The target was the bacterial S23 ribosomal protein.

Target sequence: MALDSAMIIFELSKKFPVEERYSLTDQIRRSSRSVCANLAEAWRKRRYEAAFIAKLNDCEAEAAETQTWIEFAVKCSYMDIQVGREVYGTYNQVLTGFVNMINNPSPWLMKHQIYPINLPN

Starting minibinder sequence: MDKEENKKLKKIILDDLDSYYIAMIVEKMIDEHNETGSKNIDAIEEKMKKKYTKKDFKKKIEDFFK

Here is the predicted structure of the unmutated complex.
Amino acid sequence: MALDSAMIIFELSKKFPVEERYSLTDQIRRSSRSVCANLAEAWRKRRYEAAFIAKLNDCEAEAAETQTWIEFAVKCSYMDIQVGREVYGTYNQVLTGFVNMINNPSPWLMKHQIYPINLPN
Amino acid sequence: MDKEENKKLKKIILDDLDSYYIAMIVEKMIDEHNETGSKNIDAIEEKMKKKYTKKDFKKKIEDFFK
């Protein structure tokens, strides 16, 4: 789950060298939290298919960025390789979920409402 | 350990608790949809919100930052 993973990354990044505090540590924490924020925003915009998909694309981009930072942390020996594999694998599952919704958004959209949508997002 | 960073993250999540709760619920719904093949997304949402309440979610966040 994206939130659990962001919290795990926060704990893991506490052990990153102080030199990375305003670089890798800041970036991985920000990108992992952004996955969650963008997913909530996508859900709130699901009346509009294009807006829903656009926010899911943002979720996908932030998840992939987080995976890049995980790889960096492992290769720099800031993170244990087994732990890195587990967190990376969680983001693969998260990414698959986003891609499936992007490819088949109709069940997730509020188009199942009987009444017309009156408010723009 | 950065106590200020803990305080900052706790504040970010708790100030927008509904958003982070929604994100968690949507991920549970994706898992349920994929596992069951159910096309009734409204029923899945209701089931997940009963199983994973916002009260329990808030407690989980608060406990994490103790």

All structures and binding outcomes came from computational prediction, not from measurement.

## Trial 1

Put simply, I13P/V26T was predicted to make the binder hold the target far less tightly. Binder I13 had no steady target contact, whereas V26 had rested against target L39 and W43. The variant could not be placed reliably. Proline may have disrupted helix 1, or threonine may have been too polar for that hydrophobic patch.

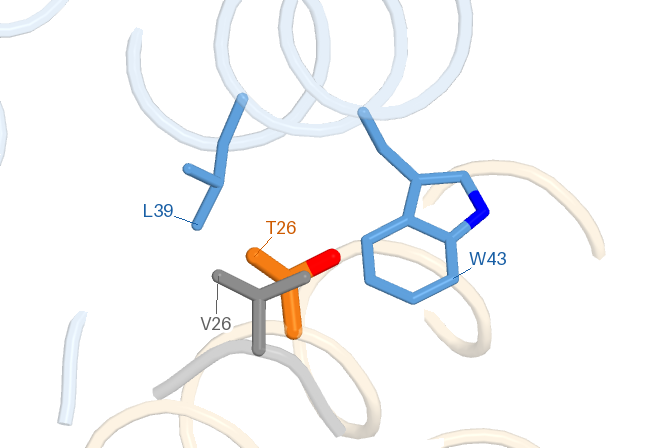
V26T beside target L39 and W43, with the old side chain gray, the new one orange and target residues blue. Dashes in these pictures mark polar contacts in a single prediction; only those that persist from model to model count as bonds in the text.

## Trial 2

E27V/I30M left predicted affinity about unchanged and was not kept. Binder V27 retained contact with target M1 but lost glutamate's packing against A2 and L39 and its hydrogen bond to the A2 backbone. Binder M30 kept target M101 and exchanged W108 for G97 and F98. Gains and losses along helix 2 may have cancelled.

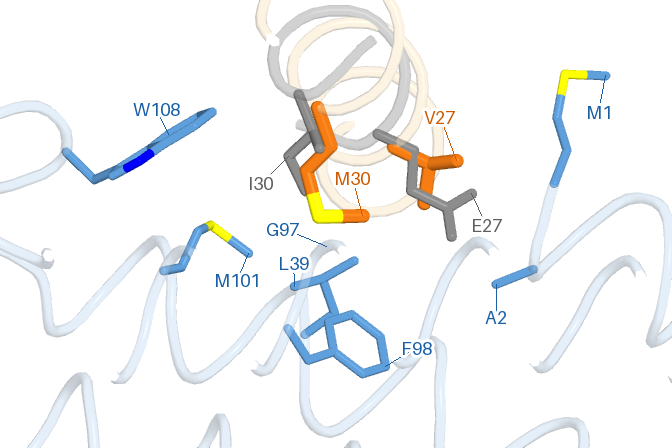
E27V/I30M with target M1, A2, L39, G97, F98, M101 and W108.

## Trial 3

Relative to the running best, E5Q/I61K gave a poorer predicted binder, with no dependable pose. Binder E5 had lain against target F10 and formed a salt bridge with R29, which neutral glutamine cannot reproduce. Binder I61, in helix 4, had only grazed target L3 and M7, but a charge near these nonpolar residues may also have been costly.

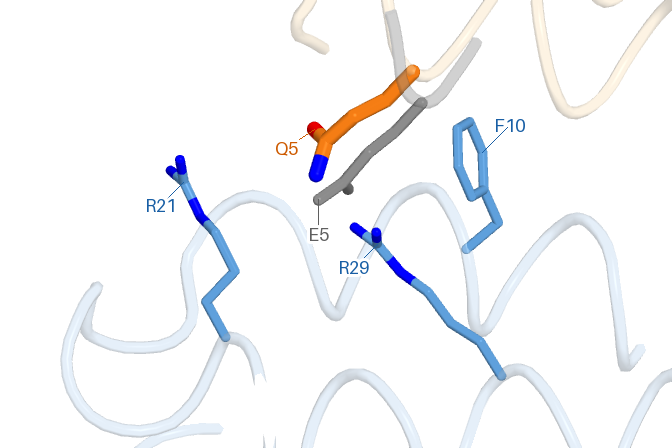
E5Q laid onto the earlier design's pose, with target F10, R21 and R29.

## Trial 4

With M24L/H33F, the binder was expected to stick about as before, and neither substitution was retained. Binder position 24 made no steady target contact with either side chain. At position 33, also in helix 2, phenylalanine kept histidine's contact with target W108 and added P107, without evident benefit.

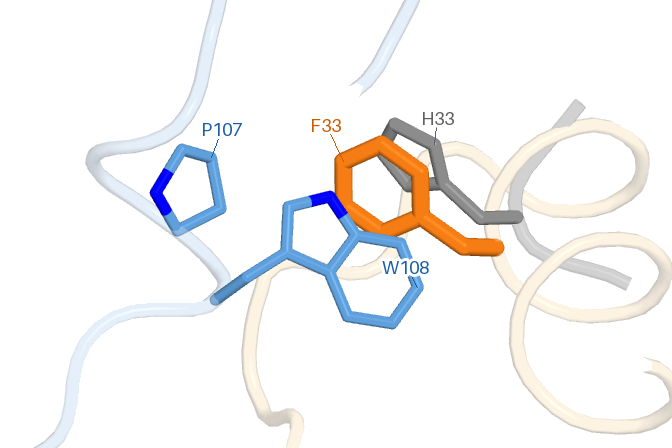
H33F with target P107 and W108.

## Trial 5

D2N/Y20A kept computed affinity about level, so the starting design stood. Binder N2 gained a contact with target K14, while A20 lost tyrosine's packing against C36 and only brushed L3. Elsewhere, binder I22 gained target R44 and binder A23 lost target L39. The large ring at position 20 appeared dispensable, at least alongside D2N.

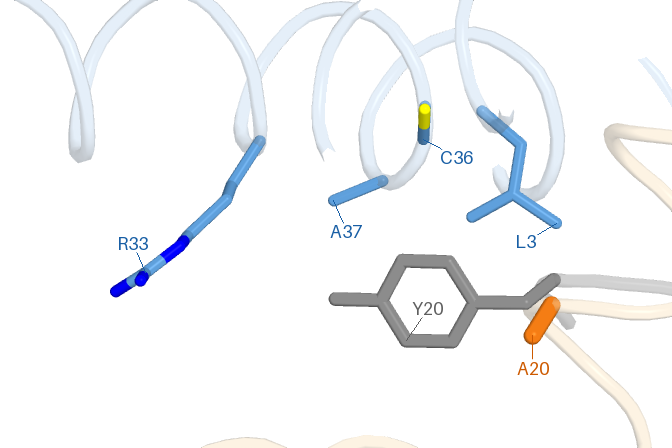
Y20A with target L3, R33, C36 and A37.

## Trial 6

Compared with the running best, D2N/M29E produced a far poorer predicted binder, whose placement was uncertain. Binder D2 had no steady target contact, but M29 had packed against target W43 and W108. Since D2N had been tolerated in trial 5, the likelier cause was a carboxylate facing these tryptophans, although M29E was not tested alone.

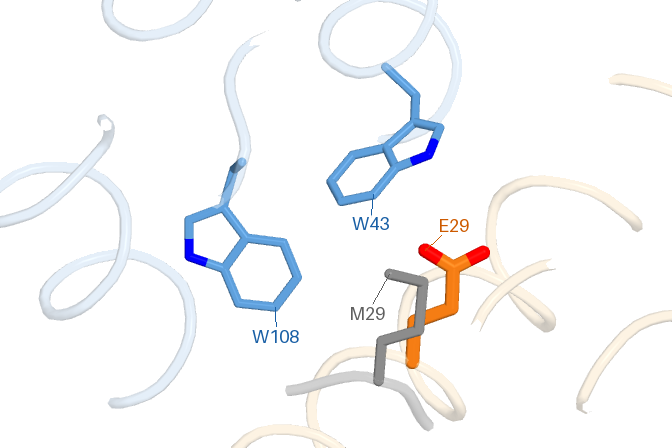
M29E with target W43 and W108.

## Trial 7

In short, K60Q left the modelled binder attached about as tightly and was not adopted. The salt bridge from binder K60 to target D4 gave way to a marginal contact, while binder Y20 picked up target L3. This helix 4 charge pair seemed to contribute little.

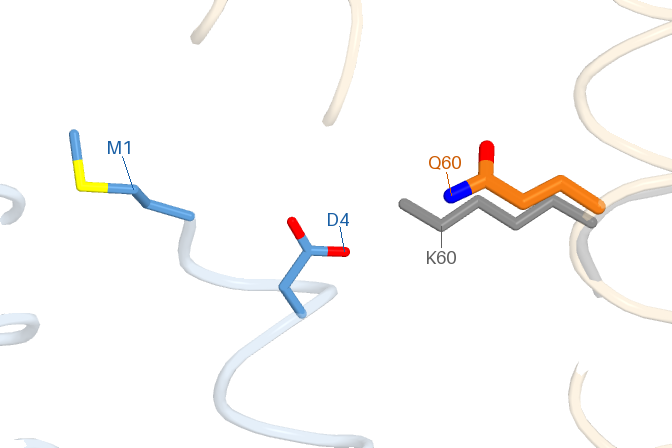
K60Q with target M1 and D4.

## Trial 8

D18P/F64D had little effect on predicted affinity and was set aside. Binder position 18 skimmed target R44 both before and after. Binder D64 lost phenylalanine's contacts with target M7 and E11, while binder L9 shifted from target R33 to M7, perhaps covering some of the vacated surface.

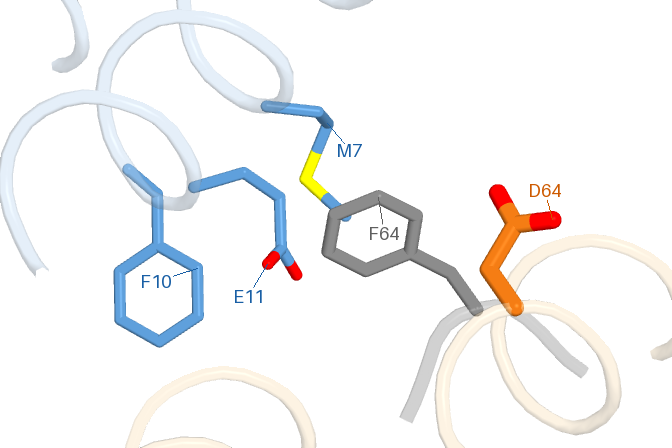
F64D with target M7, F10 and E11.

## Trial 9

Against the running best, E5Y/E45P yielded a far poorer binder in the prediction, and no reliable complex emerged. Binder E5 had contacted target F10 and R29, and tyrosine removed the charge needed for the R29 salt bridge. Binder E45 had scarcely reached target W43 and R46, but proline there may have distorted helix 3.

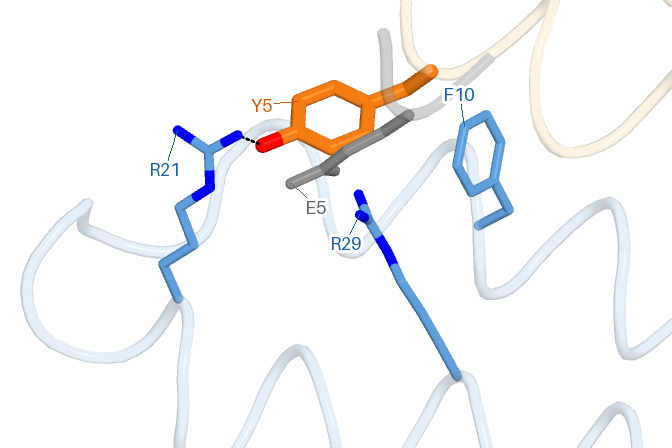
E5Y with target F10, R21 and R29.

## Trial 10

A23F was predicted to make the binder stick less tightly. Binder A23 had sat against target C36 and L39, and the variant had no trustworthy pose. Helix 2 probably approached the target so closely here that a methyl group fitted and a phenyl ring did not.

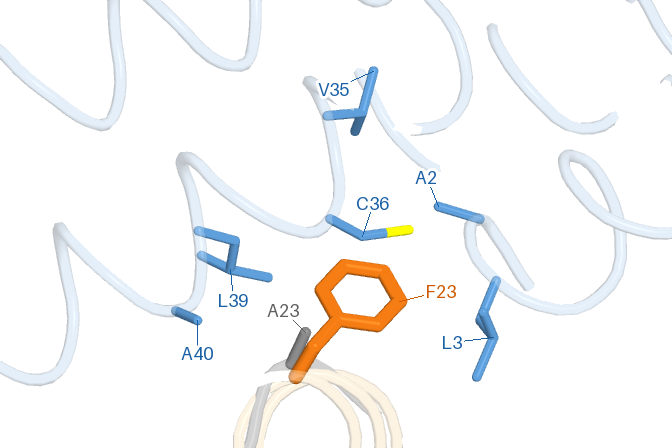
A23F with target residues including C36, L39 and A40.

## Trial 11

M29W/F65G lowered predicted affinity and left the binding geometry unresolved. Binder M29 had contacted target W43 and W108, and binder F65 had contacted target M7. A rigid indole may have fitted less well than flexible methionine, while glycine removed a hydrophobic side chain from helix 4. Either could have been responsible.

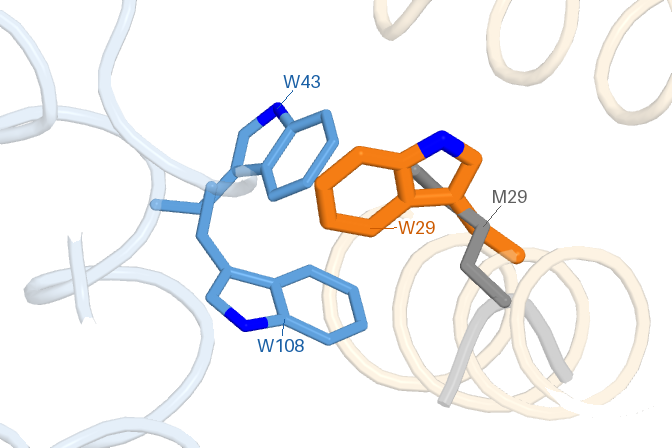
M29W with target W43 and W108.

## Trial 12

Relative to the running best, V26K/E27M made a far poorer predicted binder that could not be positioned with confidence. Methionine removed the carboxylate with which binder E27 had bonded to the target A2 backbone, but a similar loss had been tolerated in trial 2. Suspicion therefore fell more on lysine, which put a charge where binder V26 had met target L39 and W43.

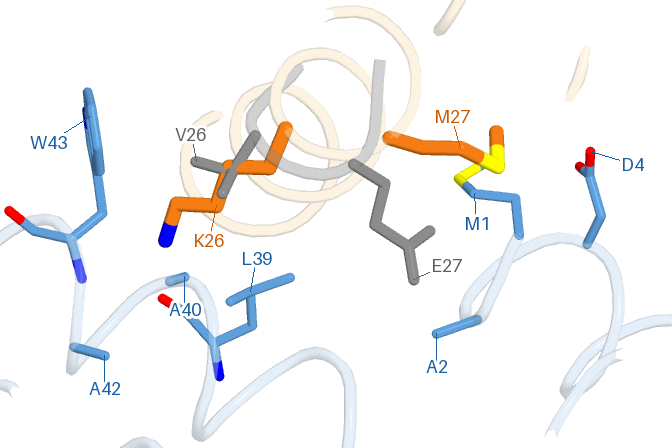
V26K/E27M laid onto the earlier design's pose, with target residues including M1, A2, L39 and W43.

## Trial 13

Put simply, K7E/I13L made the modelled binder stick more tightly, and the variant became the running best. Binder position 7 had no steady target contact before or after. Unlike isoleucine, binder L13 reached target M7, and binder L9 traded target R33 for M7. Better hydrophobic packing from helix 1 was a plausible explanation, although the charge reversal at position 7 could also have contributed.

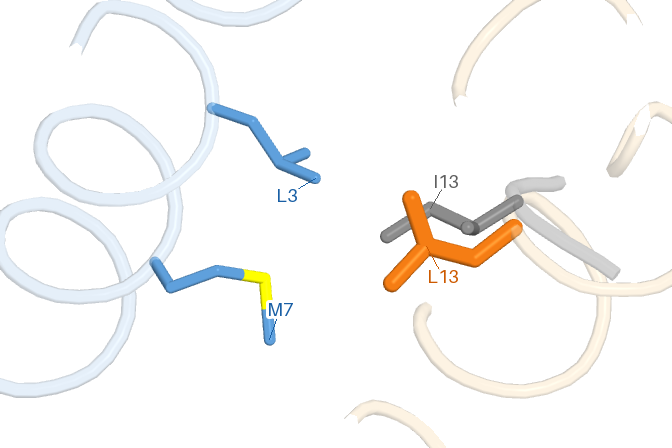
I13L with target L3 and M7.

## Trial 14

A23R/I30V sharply lowered computed affinity, and no pose was well supported. Binder A23 had contacted target C36 and L39, and arginine, like phenylalanine earlier, was probably too large for that space. Valine also shortened the side chain at binder position 30, which had reached target M101 and W108, so the effects could not be separated.

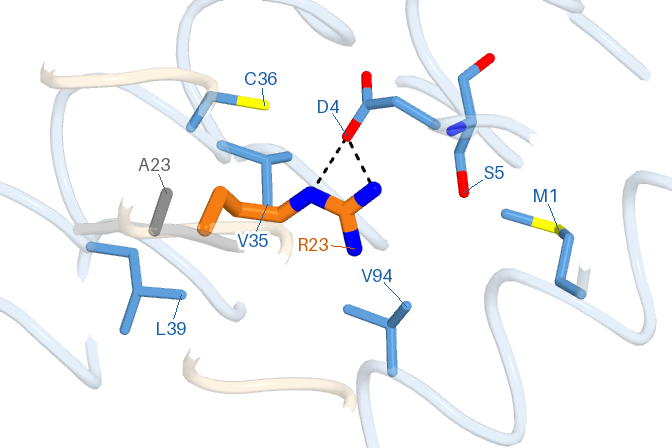
A23R with target residues including V35, C36 and L39.

## Trial 15

Compared with the running best, K39D gave a better predicted binder and was carried forward. Binder K39, in the loop between helices 2 and 3, had made no steady target contact, whereas D39 lay against target P107. No salt bridge appeared, so the short acidic side chain may have helped through local fit, loop shape or overall charge.

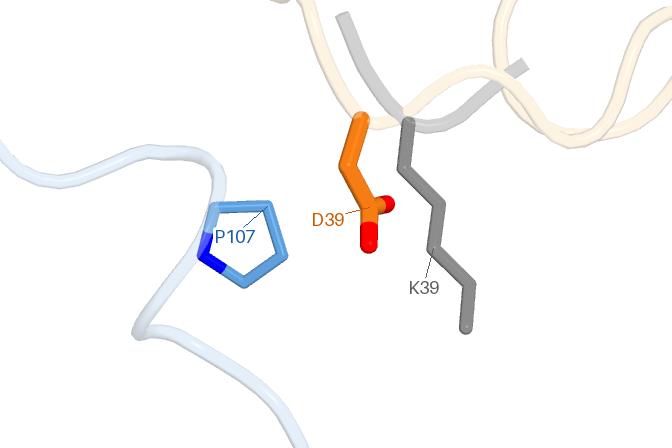
K39D with target P107.

## Trial 16

L9Y/I30M was predicted to make the binder stick far more tightly, and both substitutions were kept. In the running best, binder L9 had contacted target M7, F10 and R33. Y9 retained F10 and R33 and formed a hydrogen bond to the target A6 backbone, which a leucine side chain cannot do. Binder M30 kept target M101 and W108 and added G97.

Elsewhere, binder I12 gained target R33, binder Y20 and I61 gained target L3, and binder N6 lost target F10. I30M had brought no net gain alongside E27V, which hinted at a large role for tyrosine, but neither substitution was isolated.

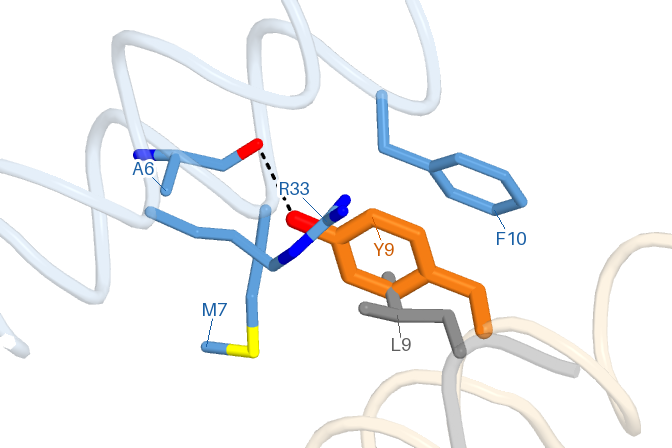
L9Y with target A6, M7, F10 and R33.

## Trial 17

Y9R/F64M greatly reduced predicted affinity. Binder R9 still touched target F10, but lost the hydrogen bond to A6 and brought a positive charge close to R33. Binder M64 kept target M7 and lost E11, and the recently gained contacts of binder I12 and I61 disappeared. Because aspartate had been tolerated at position 64, repulsion and lost bonding at position 9 were the likelier causes.

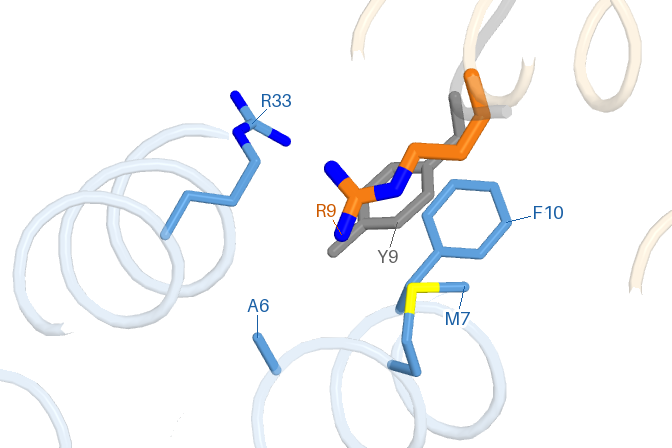
Y9R with target A6, M7, F10 and R33.

## Trial 18

Relative to the running best, S19D gave a roughly equivalent predicted binder and was not retained. The hydrogen bond from binder S19 to target R44 became a salt bridge, and D19 also touched target A40. The cost of desolvating the charges may have offset their attraction.

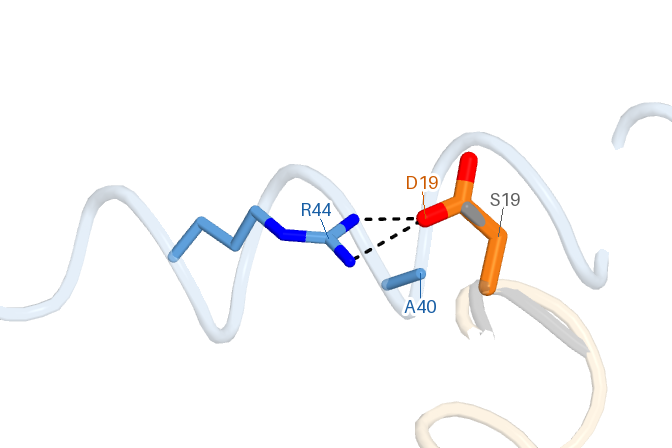
S19D with target A40 and R44.

## Overall best design

The best design carried K7E/L9Y/I13L/I30M/K39D. It was predicted to bind far better than the starting design, and its interface was modelled with confidence.

Final sequence: MDKEENEKYKKILLDDLDSYYIAMIVEKMMDEHNETGSDNIDAIEEKMKKKYTKKDFKKKIEDFFK

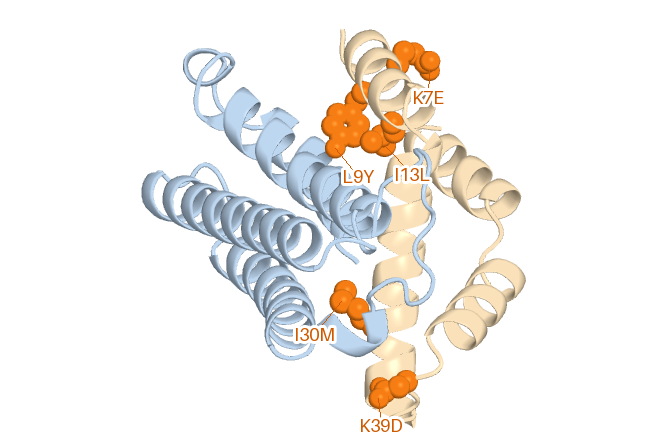
The final complex, with the target pale blue, the binder pale orange and side chains that differ from the start as orange spheres.

## What the predictions favored

The predictions favored a closely fitted hydrophobic face on binder helix 2: small A23 against target C36 and L39, nonpolar V26 against target L39 and W43, and flexible M29 against target W43 and W108. Isoleucine or methionine at binder position 30 covered target M101. On helix 1, the best design combined Y9, which packed against target F10 and R33 and bonded to the A6 backbone, with L13 on target M7 and acidic E5 paired with target R29. Aspartate at binder loop position 39, beside target P107, was the only gain traced to a single substitution, and most other preferences were inferred from paired changes.

Binder positions 19, 20, 27, 33, 60 and 64 each tolerated a substitution in at least one variant, and adding or removing a salt bridge at 19 or 60 changed little. The predictions argued against bulk at binder position 23, charge at 26 or 29, and a positive side chain at 9 beside target R33. Less certainly, they disfavored losing the acid at binder position 5 or placing proline at helical positions 13 and 45, although proline was tolerated at 18.